User: The target is an AraC effector-binding domain-containing protein from Falsigemmobacter.

Target sequence: MYPVRVTTLETQPMLLMPWTGPYAEVEKGFEKLEEILAGARVFAPEVEAIVGIYLDDPSTTPPADQRADLGVLMSEILAAPEGMTPAELSPGRYAVLTHKGGFDSLMKAWCWFYEDWMPGSGEQIDDSRKPFELYADSMEPGIQPDDAEILICVPVAG

Starting nanobody, numbered sequentially along the chain: QVKLEESGGGLVQAGGSLRLSCAASGSTSRIALIGWFRQAPGKEREFVADIYLSSDTTYYADSVKGRFTIYRDNYKNTVYLQMNSLKPEDTAVYYCNAYRFMRLKHYWGQGTQVTVSS

Predicted complex (target, then binder):
Amino acid sequence: MYPVRVTTLETQPMLLMPWTGPYAEVEKGFEKLEEILAGARVFAPEVEAIVGIYLDDPSTTPPADQRADLGVLMSEILAAPEGMTPAELSPGRYAVLTHKGGFDSLMKAWCWFYEDWMPGSGEQIDDSRKPFELYADSMEPGIQPDDAEILICVPVAG
Amino acid sequence: QVKLEESGGGLVQAGGSLRLSCAASGSTSRIALIGWFRQAPGKEREFVADIYLSSDTTYYADSVKGRFTIYRDNYKNTVYLQMNSLKPEDTAVYYCNAYRFMRLKHYWGQGTQVTVSS
Repeated sequence: MYPVRVTTLETQPMLLMPWTGPYAEVEKGFEKLEEILAGARVFAPEVEAIVGIYLDDPSTTPPADQRADLGVLMSEILAAPEGMTPAELSPGRYAVLTHKGGFDSLMKAWCWFYEDWMPGSGEQIDDSRKPFELYADSMEPGIQPDDAEILICVPVAG
Repeated sequence: QVKLEESGGGLVQAGGSLRLSCAASGSTSRIALIGWFRQAPGKEREFVADIYLSSDTTYYADSVKGRFTIYRDNYKNTVYLQMNSLKPEDTAVYYCNAYRFMRLKHYWGQGTQVTVSS
């Protein structure tokens, strides 16, 4: 069981890099993202969150063909680095699951969210928008060097 | 937590050289960059140089290019700033900075004074 809240998210500028490959290997995509942003000198505090947007259904898409947009939420965008495209976070209502732990338990959180929480919630998934993960530096309690707080954001109707 | 320990500051005459060092300890496994900022009295803290630890790619402020060299040694997570041809304008407190990309967090040292006399 995970904490879930339903909230309205406002639009926000993003810089996105396309990534194709098995979602199980998405950490390699985030390593590439880090390389691009370091070279372009794009860092906190202007970077407010790291984002992963999953474009395909992994149960029906072969792993080598799975697509994601990996990137960052920005306070503002002055210029997009080579290899990245400016975009905007889709505004609206989202169900937001808070996951504490590493990547090893992340799939379990996604499965629970869709299979256990969503059916009993009274919410309806909005298929016109893509679900996404946010990684933010607002973790409590205290500093956990290897653990991350990951928000799983699923768009819902209303 | 990342802990940063700086050393190597001091007083030097113009045209001289100093080498600063920064040793990172604690939760260091995901540090992307280690580098240096400086702050002169009455001025904002400004970037000097850093090194991307995955590739040893280096970046320099225009004001120090050609005079300062940043590098790391074989002991990992220790970064040096070799400062040559020092000018009075280089006088400042120099701060080590480490950046963890996946945590979006900058860590700072306590600073070491560099004074360049004319």

Reply: All structures and outcomes here are computed predictions, not assay measurements.

User: If Leu104Phe is made in the binder, would you call the mutant stronger or weaker?

Reply: Much weaker, by prediction. Leu104 lies against target Val47, Glu48, Ala49 and Ile50. The mutant cannot be placed reliably, so a poor fit for the larger ring is only an inference.

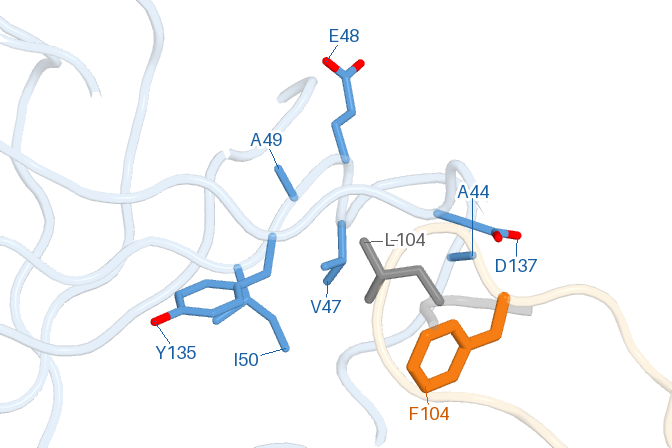
Leu104Phe, with the old side chain gray, the new one orange and target residues, including Val47 to Ile50, blue. Only one of the repeated predictions is pictured each time, with dashes for its possible hydrogen bonds; a bond that most other predictions lack is treated as absent in the text.

User: Is the effect of Tyr52Leu with Met102Arg on affinity positive, negative, or null?

Reply: Strongly negative, as modelled. Tyr52 hydrogen-bonds to target Glu34 and rests on Glu35 and Ala38, while Met102 touches target Ile50 and Tyr135. No dependable complex emerges, and neither substitution can be blamed alone.

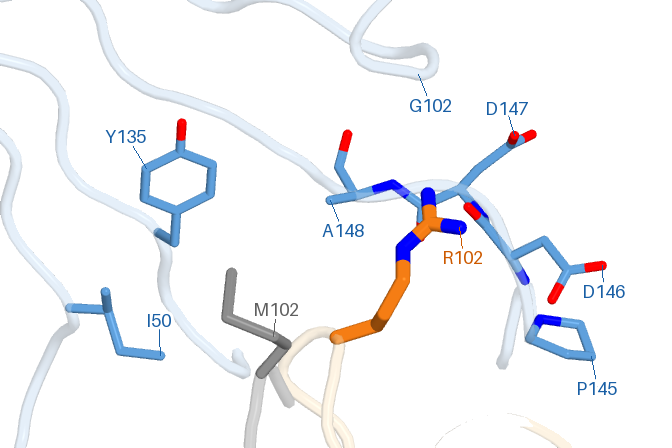
Met102Arg overlaid on the earlier pose, near target Ile50 and Tyr135.

User: Might Tyr52Phe make this a weaker binder?

Reply: Yes, far weaker in the prediction. The ring still meets target Glu34, Glu35 and Ala38, but the hydrogen bond to Glu34 disappears. New contacts elsewhere with target Pro145 and Asp146 do not compensate, suggesting that the hydroxyl matters.

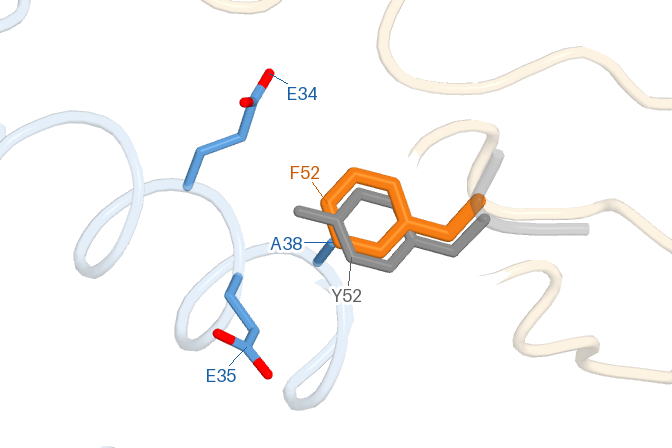
Tyr52Phe beside target Glu34, Glu35 and Ala38.

User: What are Phe101His and Lys105Tyr together likely to do to binding?

Reply: Likely diminish it greatly. Phe101 nestles among target Leu33, Glu34, Leu37 and Ile50, whereas Lys105 only grazes target Asp137. Histidine may be too polar for that mostly greasy patch, but the pair yields no trustworthy pose and its effects cannot be separated.

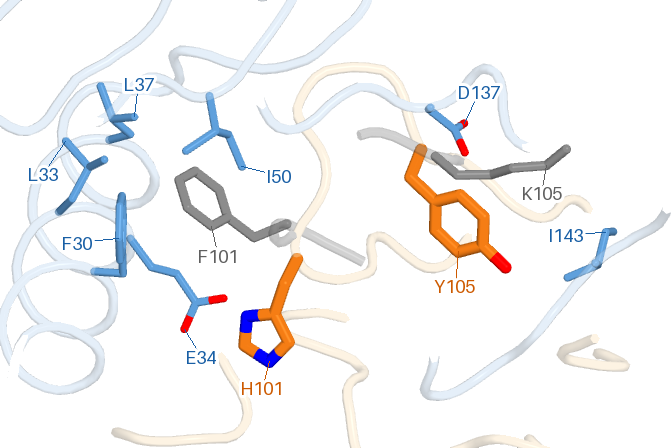
Phe101His and Lys105Tyr overlaid on the earlier pose, near target Leu33, Leu37, Ile50 and Asp137.

User: Would you call a mutant with Tyr52Asn and Phe101Asn stronger or weaker?

Reply: Far weaker, as computed. Both rings that lean on the target helix around Glu34 become small amides, plausibly giving up too much buried surface. The mutant's placement is uncertain.

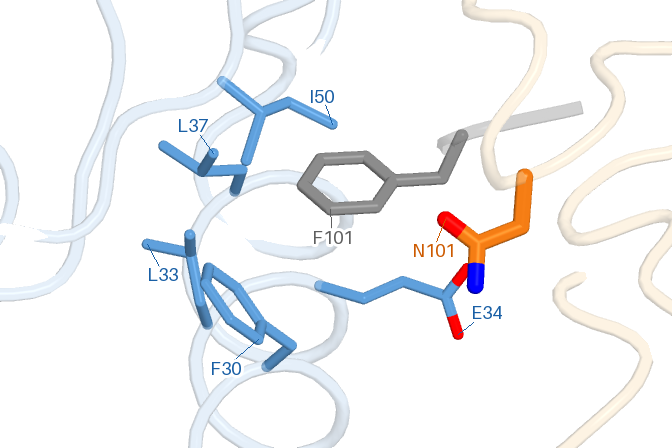
Phe101Asn overlaid on the earlier pose, near target Leu33, Leu37 and Ile50.

User: Is the effect of Ser54Arg positive, negative, or null?

Reply: Positive, by prediction, so this mutant becomes the current lead. Serine hardly reaches target Glu34. The longer, positively charged arginine lies along target Glu31 and forms salt bridges with both glutamates, complementing this acidic helix face.

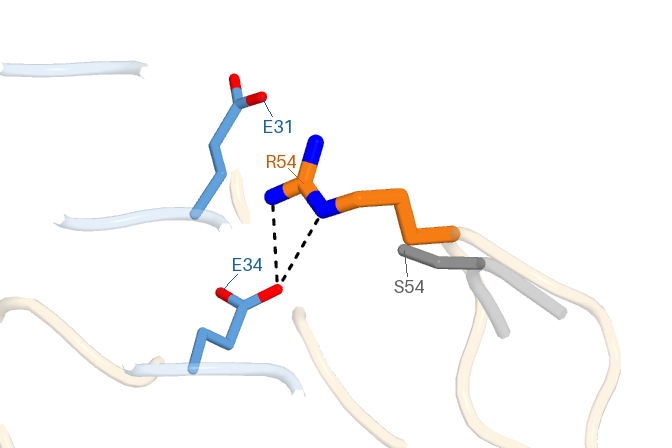
Ser54Arg beside target Glu31 and Glu34.

User: Can you tell me if Tyr99Trp weakens the current lead?

Reply: Yes, predicted binding falls sharply. Tyr99 contacts target Phe43 and Ala44 and hydrogen-bonds to the Ala44 backbone. Tryptophan touches target Ala38 and Phe43 but loses that bond, and binder His106 also lets go of Ala44. Binder Phe101 gains target Phe30, apparently too little to replace the grip on this loop.

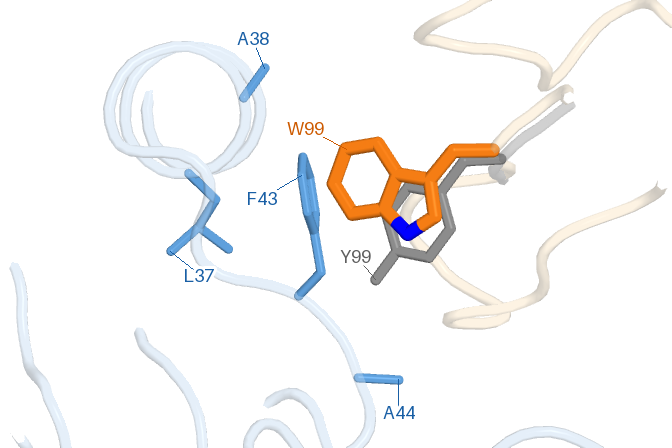
Tyr99Trp near target Ala38, Phe43 and Ala44.

User: What's Leu33Thr plus Arg54Ile in the binder likely to do?

Reply: Likely diminish binding a great deal. Threonine loses the leucine's contact with target Phe43, and uncharged isoleucine forfeits the salt bridges to target Glu31 and Glu34. Either loss could outweigh binder Arg103's new contact with target Asp137.

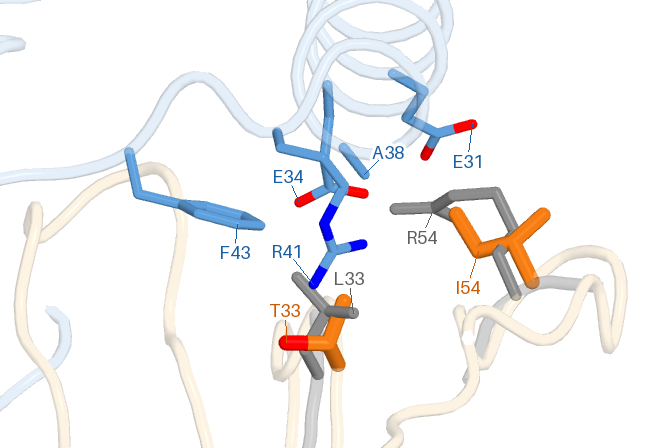
Arg54Ile and Leu33Thr near target Glu31, Glu34 and Phe43.

User: With Ala32Ser, would the result be stronger or weaker?

Reply: Stronger, as modelled, and Ser32 joins Arg54 in the current lead. Alanine simply rests against target Glu34. Serine keeps that contact and adds a hydrogen bond, giving the carboxylate another partner for little extra bulk.

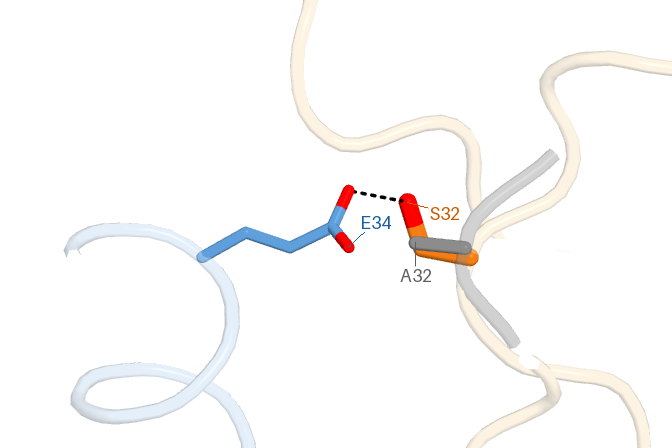
Ala32Ser beside target Glu34.

User: Is Phe101Tyr positive, negative, or null for affinity?

Reply: Negative, in the prediction. Tyrosine hydrogen-bonds to the target backbone at Leu37, Ala38 and Val42, but trades contact with target Leu33 and Ile50 for Ala38 and Phe43. The hydroxyl seems to draw the ring from its hydrophobic seat, a cost that new bonds elsewhere to target Asp146 do not repay.

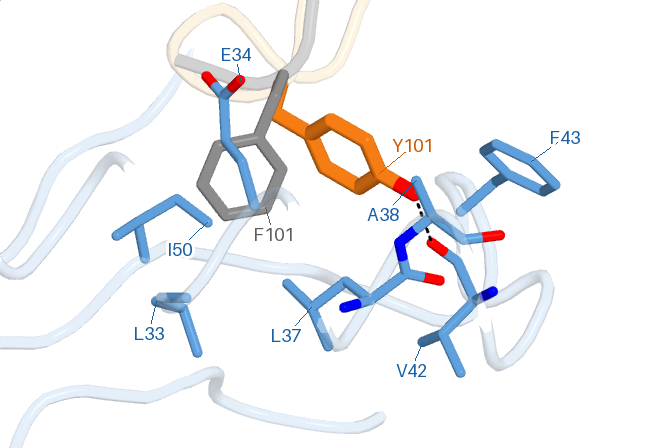
Phe101Tyr among target Leu33, Leu37, Ala38, Val42 and Ile50.

User: I wonder whether Ser32Leu makes the binder weaker.

Reply: Yes, it is expected to be much weaker. Leucine cannot supply serine's hydrogen bond to target Glu34. Since small alanine is tolerated here, crowding may also contribute, though there is no reliable pose to show it.

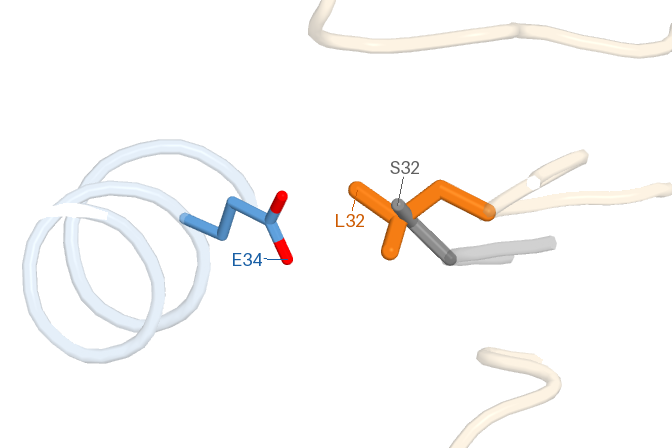
Ser32Leu beside target Glu34.

User: What's Arg103Asn likely to do to binding?

Reply: Likely next to nothing, so the current lead keeps arginine. There it touches target Met139, while asparagine only brushes target Asp137 and Pro145. This side chain appears to contribute little in this setting.

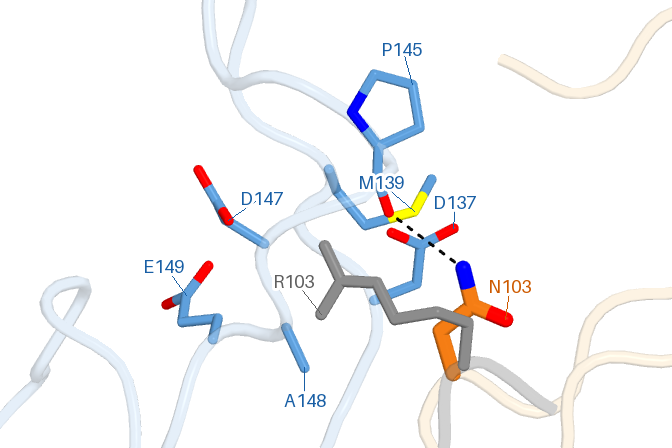
Arg103Asn near target Asp137, Met139 and Pro145.

User: If Leu104Phe is made on the current lead, is the result stronger or weaker?

Reply: Weaker, as computed. The ring keeps leucine's contacts with target Val47 to Ile50 and adds Tyr135, Ala136 and Asp137, while binder Ser27 gains a hydrogen bond to target Asp146. These contacts do not explain the decline.

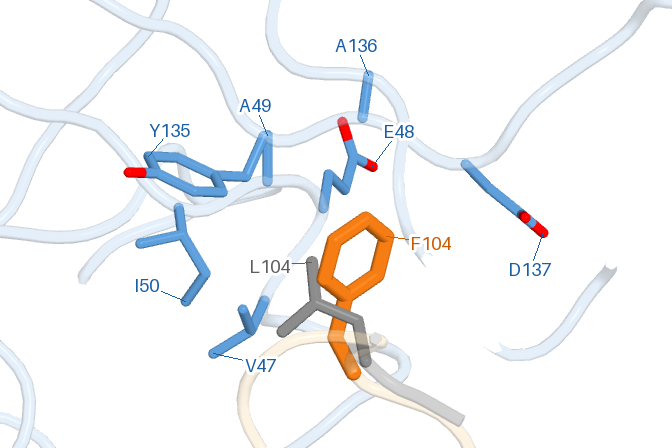
Leu104Phe near target Val47 to Ile50 and Tyr135 to Asp137.

User: Is the effect of Tyr59Met with Arg100Leu positive, negative, or null?

Reply: Heavily negative, by prediction. Tyr59 covers target Gly39 and Arg41, methionine retains only Arg41, and binder Arg54 loses its hold on target Glu31. Binder position 100 has no stable contact either way, so the missing ring is a plausible but unisolated cause.

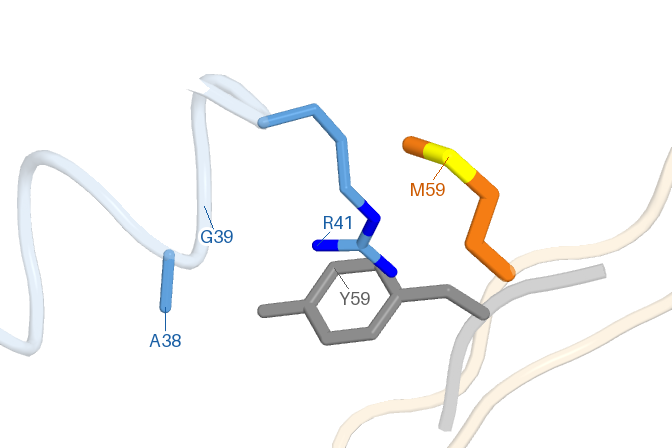
Tyr59Met near target Ala38, Gly39 and Arg41.

User: Might Tyr52His with Leu104Arg give a weaker binder?

Reply: Yes, weaker as modelled. Histidine merely skims the target helix, losing tyrosine's hydrogen bonds to Glu34 and the Glu35 backbone. Arg104 preserves leucine's contacts, bonds to the target Glu48 backbone and pairs with target Asp137. The loss at 52 may outweigh those gains, but arginine's own effect is unknown.

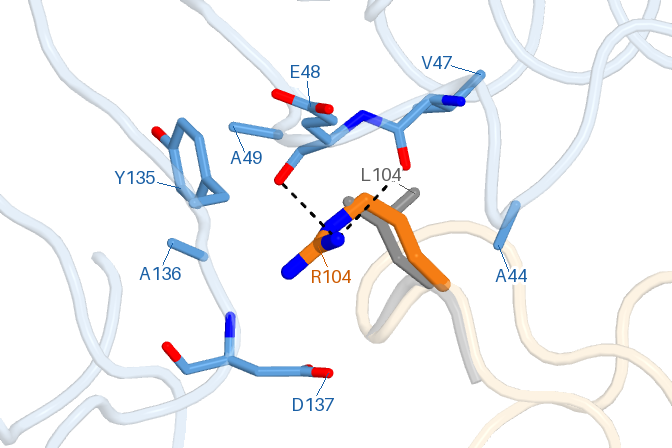
Leu104Arg near target Val47, Glu48, Ala49 and Asp137.

User: What are Arg54His and Tyr59Ala likely to do?

Reply: Likely diminish binding severely. Histidine offers a hydrogen bond to target Glu34 in place of salt bridges to Glu31 and Glu34. Alanine leaves target Gly39 and scarcely reaches Arg41. Lost charge and lost surface may both count.

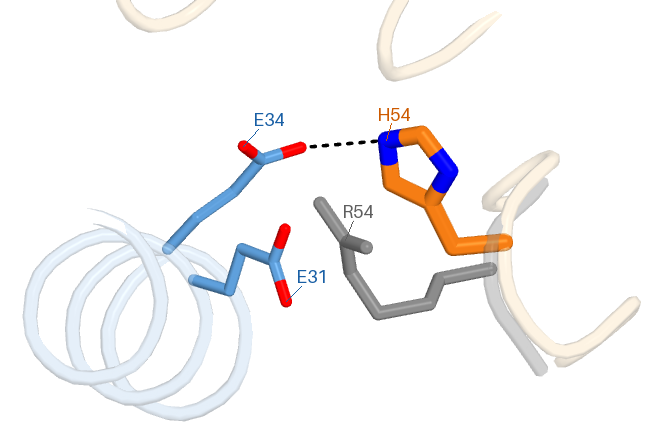
Arg54His beside target Glu31 and Glu34.

User: Would you call the binder stronger or weaker with Asp50Tyr?

Reply: Far weaker, by prediction. The salt bridge to target Arg41 gives way to contact with target Phe43. Neighbours rearrange too: binder Phe47 replaces Tyr59 against Arg41, and binder Tyr52 loses target Ala38. Bulk seems a poor substitute for the charge pair.

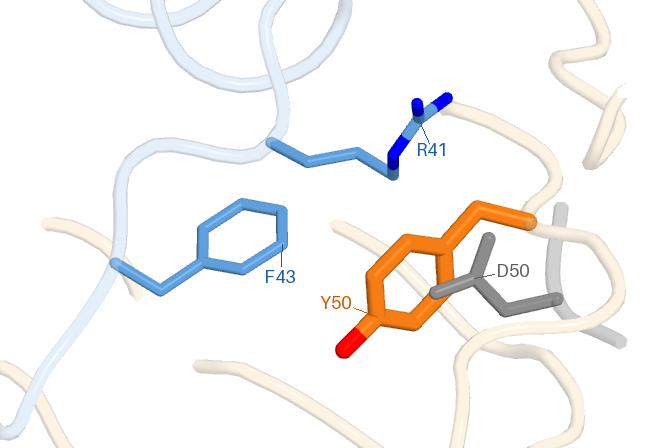
Asp50Tyr beside target Arg41 and Phe43.

User: Is Arg100Val with Met102Ser positive, negative, or null?

Reply: Positive, as computed, and both enter the current lead. Position 100 still makes no lasting contact, and Ser102 only grazes target Ile50, where methionine lies against Ile50 and Tyr135. Elsewhere, binder Leu33, Phe101 and Arg103 gain contacts with target Ala38, Val72 and Asp137, respectively. Smaller side chains may let the CDR3 loop settle better, though neither earns the credit alone.

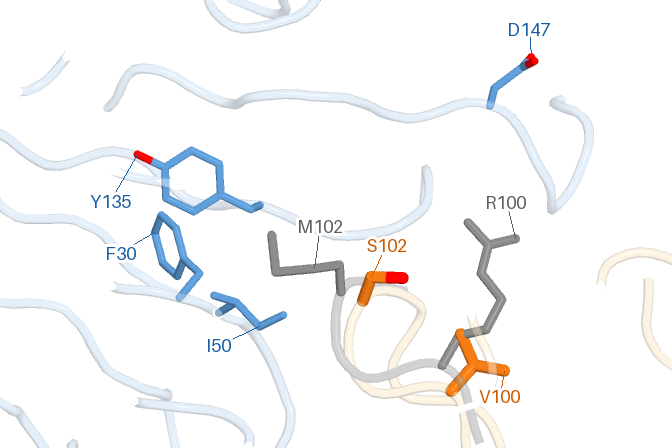
Met102Ser and Arg100Val with target Phe30, Ile50, Tyr135 and Asp147.

User: Which design comes out best overall?

Reply: The one carrying Ala32Ser, Ser54Arg, Arg100Val and Met102Ser. It is predicted to bind far better than the start, with a confidently modelled interface.

Its sequence: QVKLEESGGGLVQAGGSLRLSCAASGSTSRISLIGWFRQAPGKEREFVADIYLRSDTTYYADSVKGRFTIYRDNYKNTVYLQMNSLKPEDTAVYYCNAYVFSRLKHYWGQGTQVTVSS

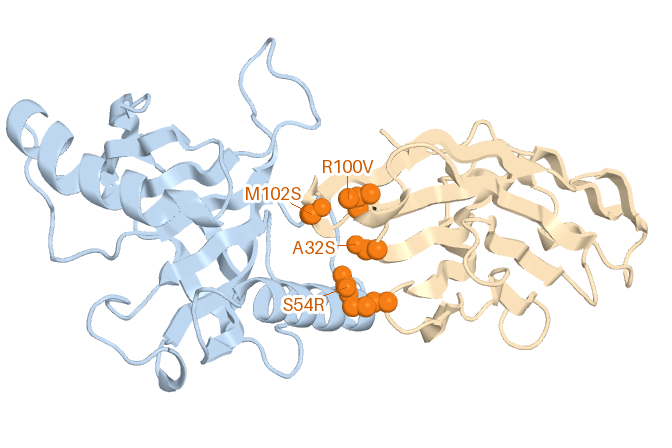
The whole final complex, with the target pale blue, the binder pale orange and side chains that differ from the start as orange spheres.

User: What does this target want from a binder?

Reply: The predictions favor hydrogen-bond donors and positive charge facing the target's acidic helix at Glu31 and Glu34: a small serine at binder position 32, tyrosine with its hydroxyl at 52, and arginine at 54. Around target Arg41, they favor an acid at binder position 50 and, judging from paired substitutions, tyrosine at 59.

The modelled hydrophobic contact comes from binder Phe101 against target Leu33, Leu37 and Ile50, binder Leu104 along target Val47 to Ile50, and binder Leu33 on target Phe43. Binder Tyr99 and His106 hold the target Ala44 backbone. Smaller residues at binder positions 100 and 102 are favored as a pair, and 103 tolerates asparagine where tried.

The predictions discourage removing the polar partners of target Glu31, Glu34 and Arg41, adding a hydroxyl to binder Phe101, or introducing leucine at 32, tryptophan at 99 or phenylalanine at 104. Extra contacts alone do not ensure better predicted binding.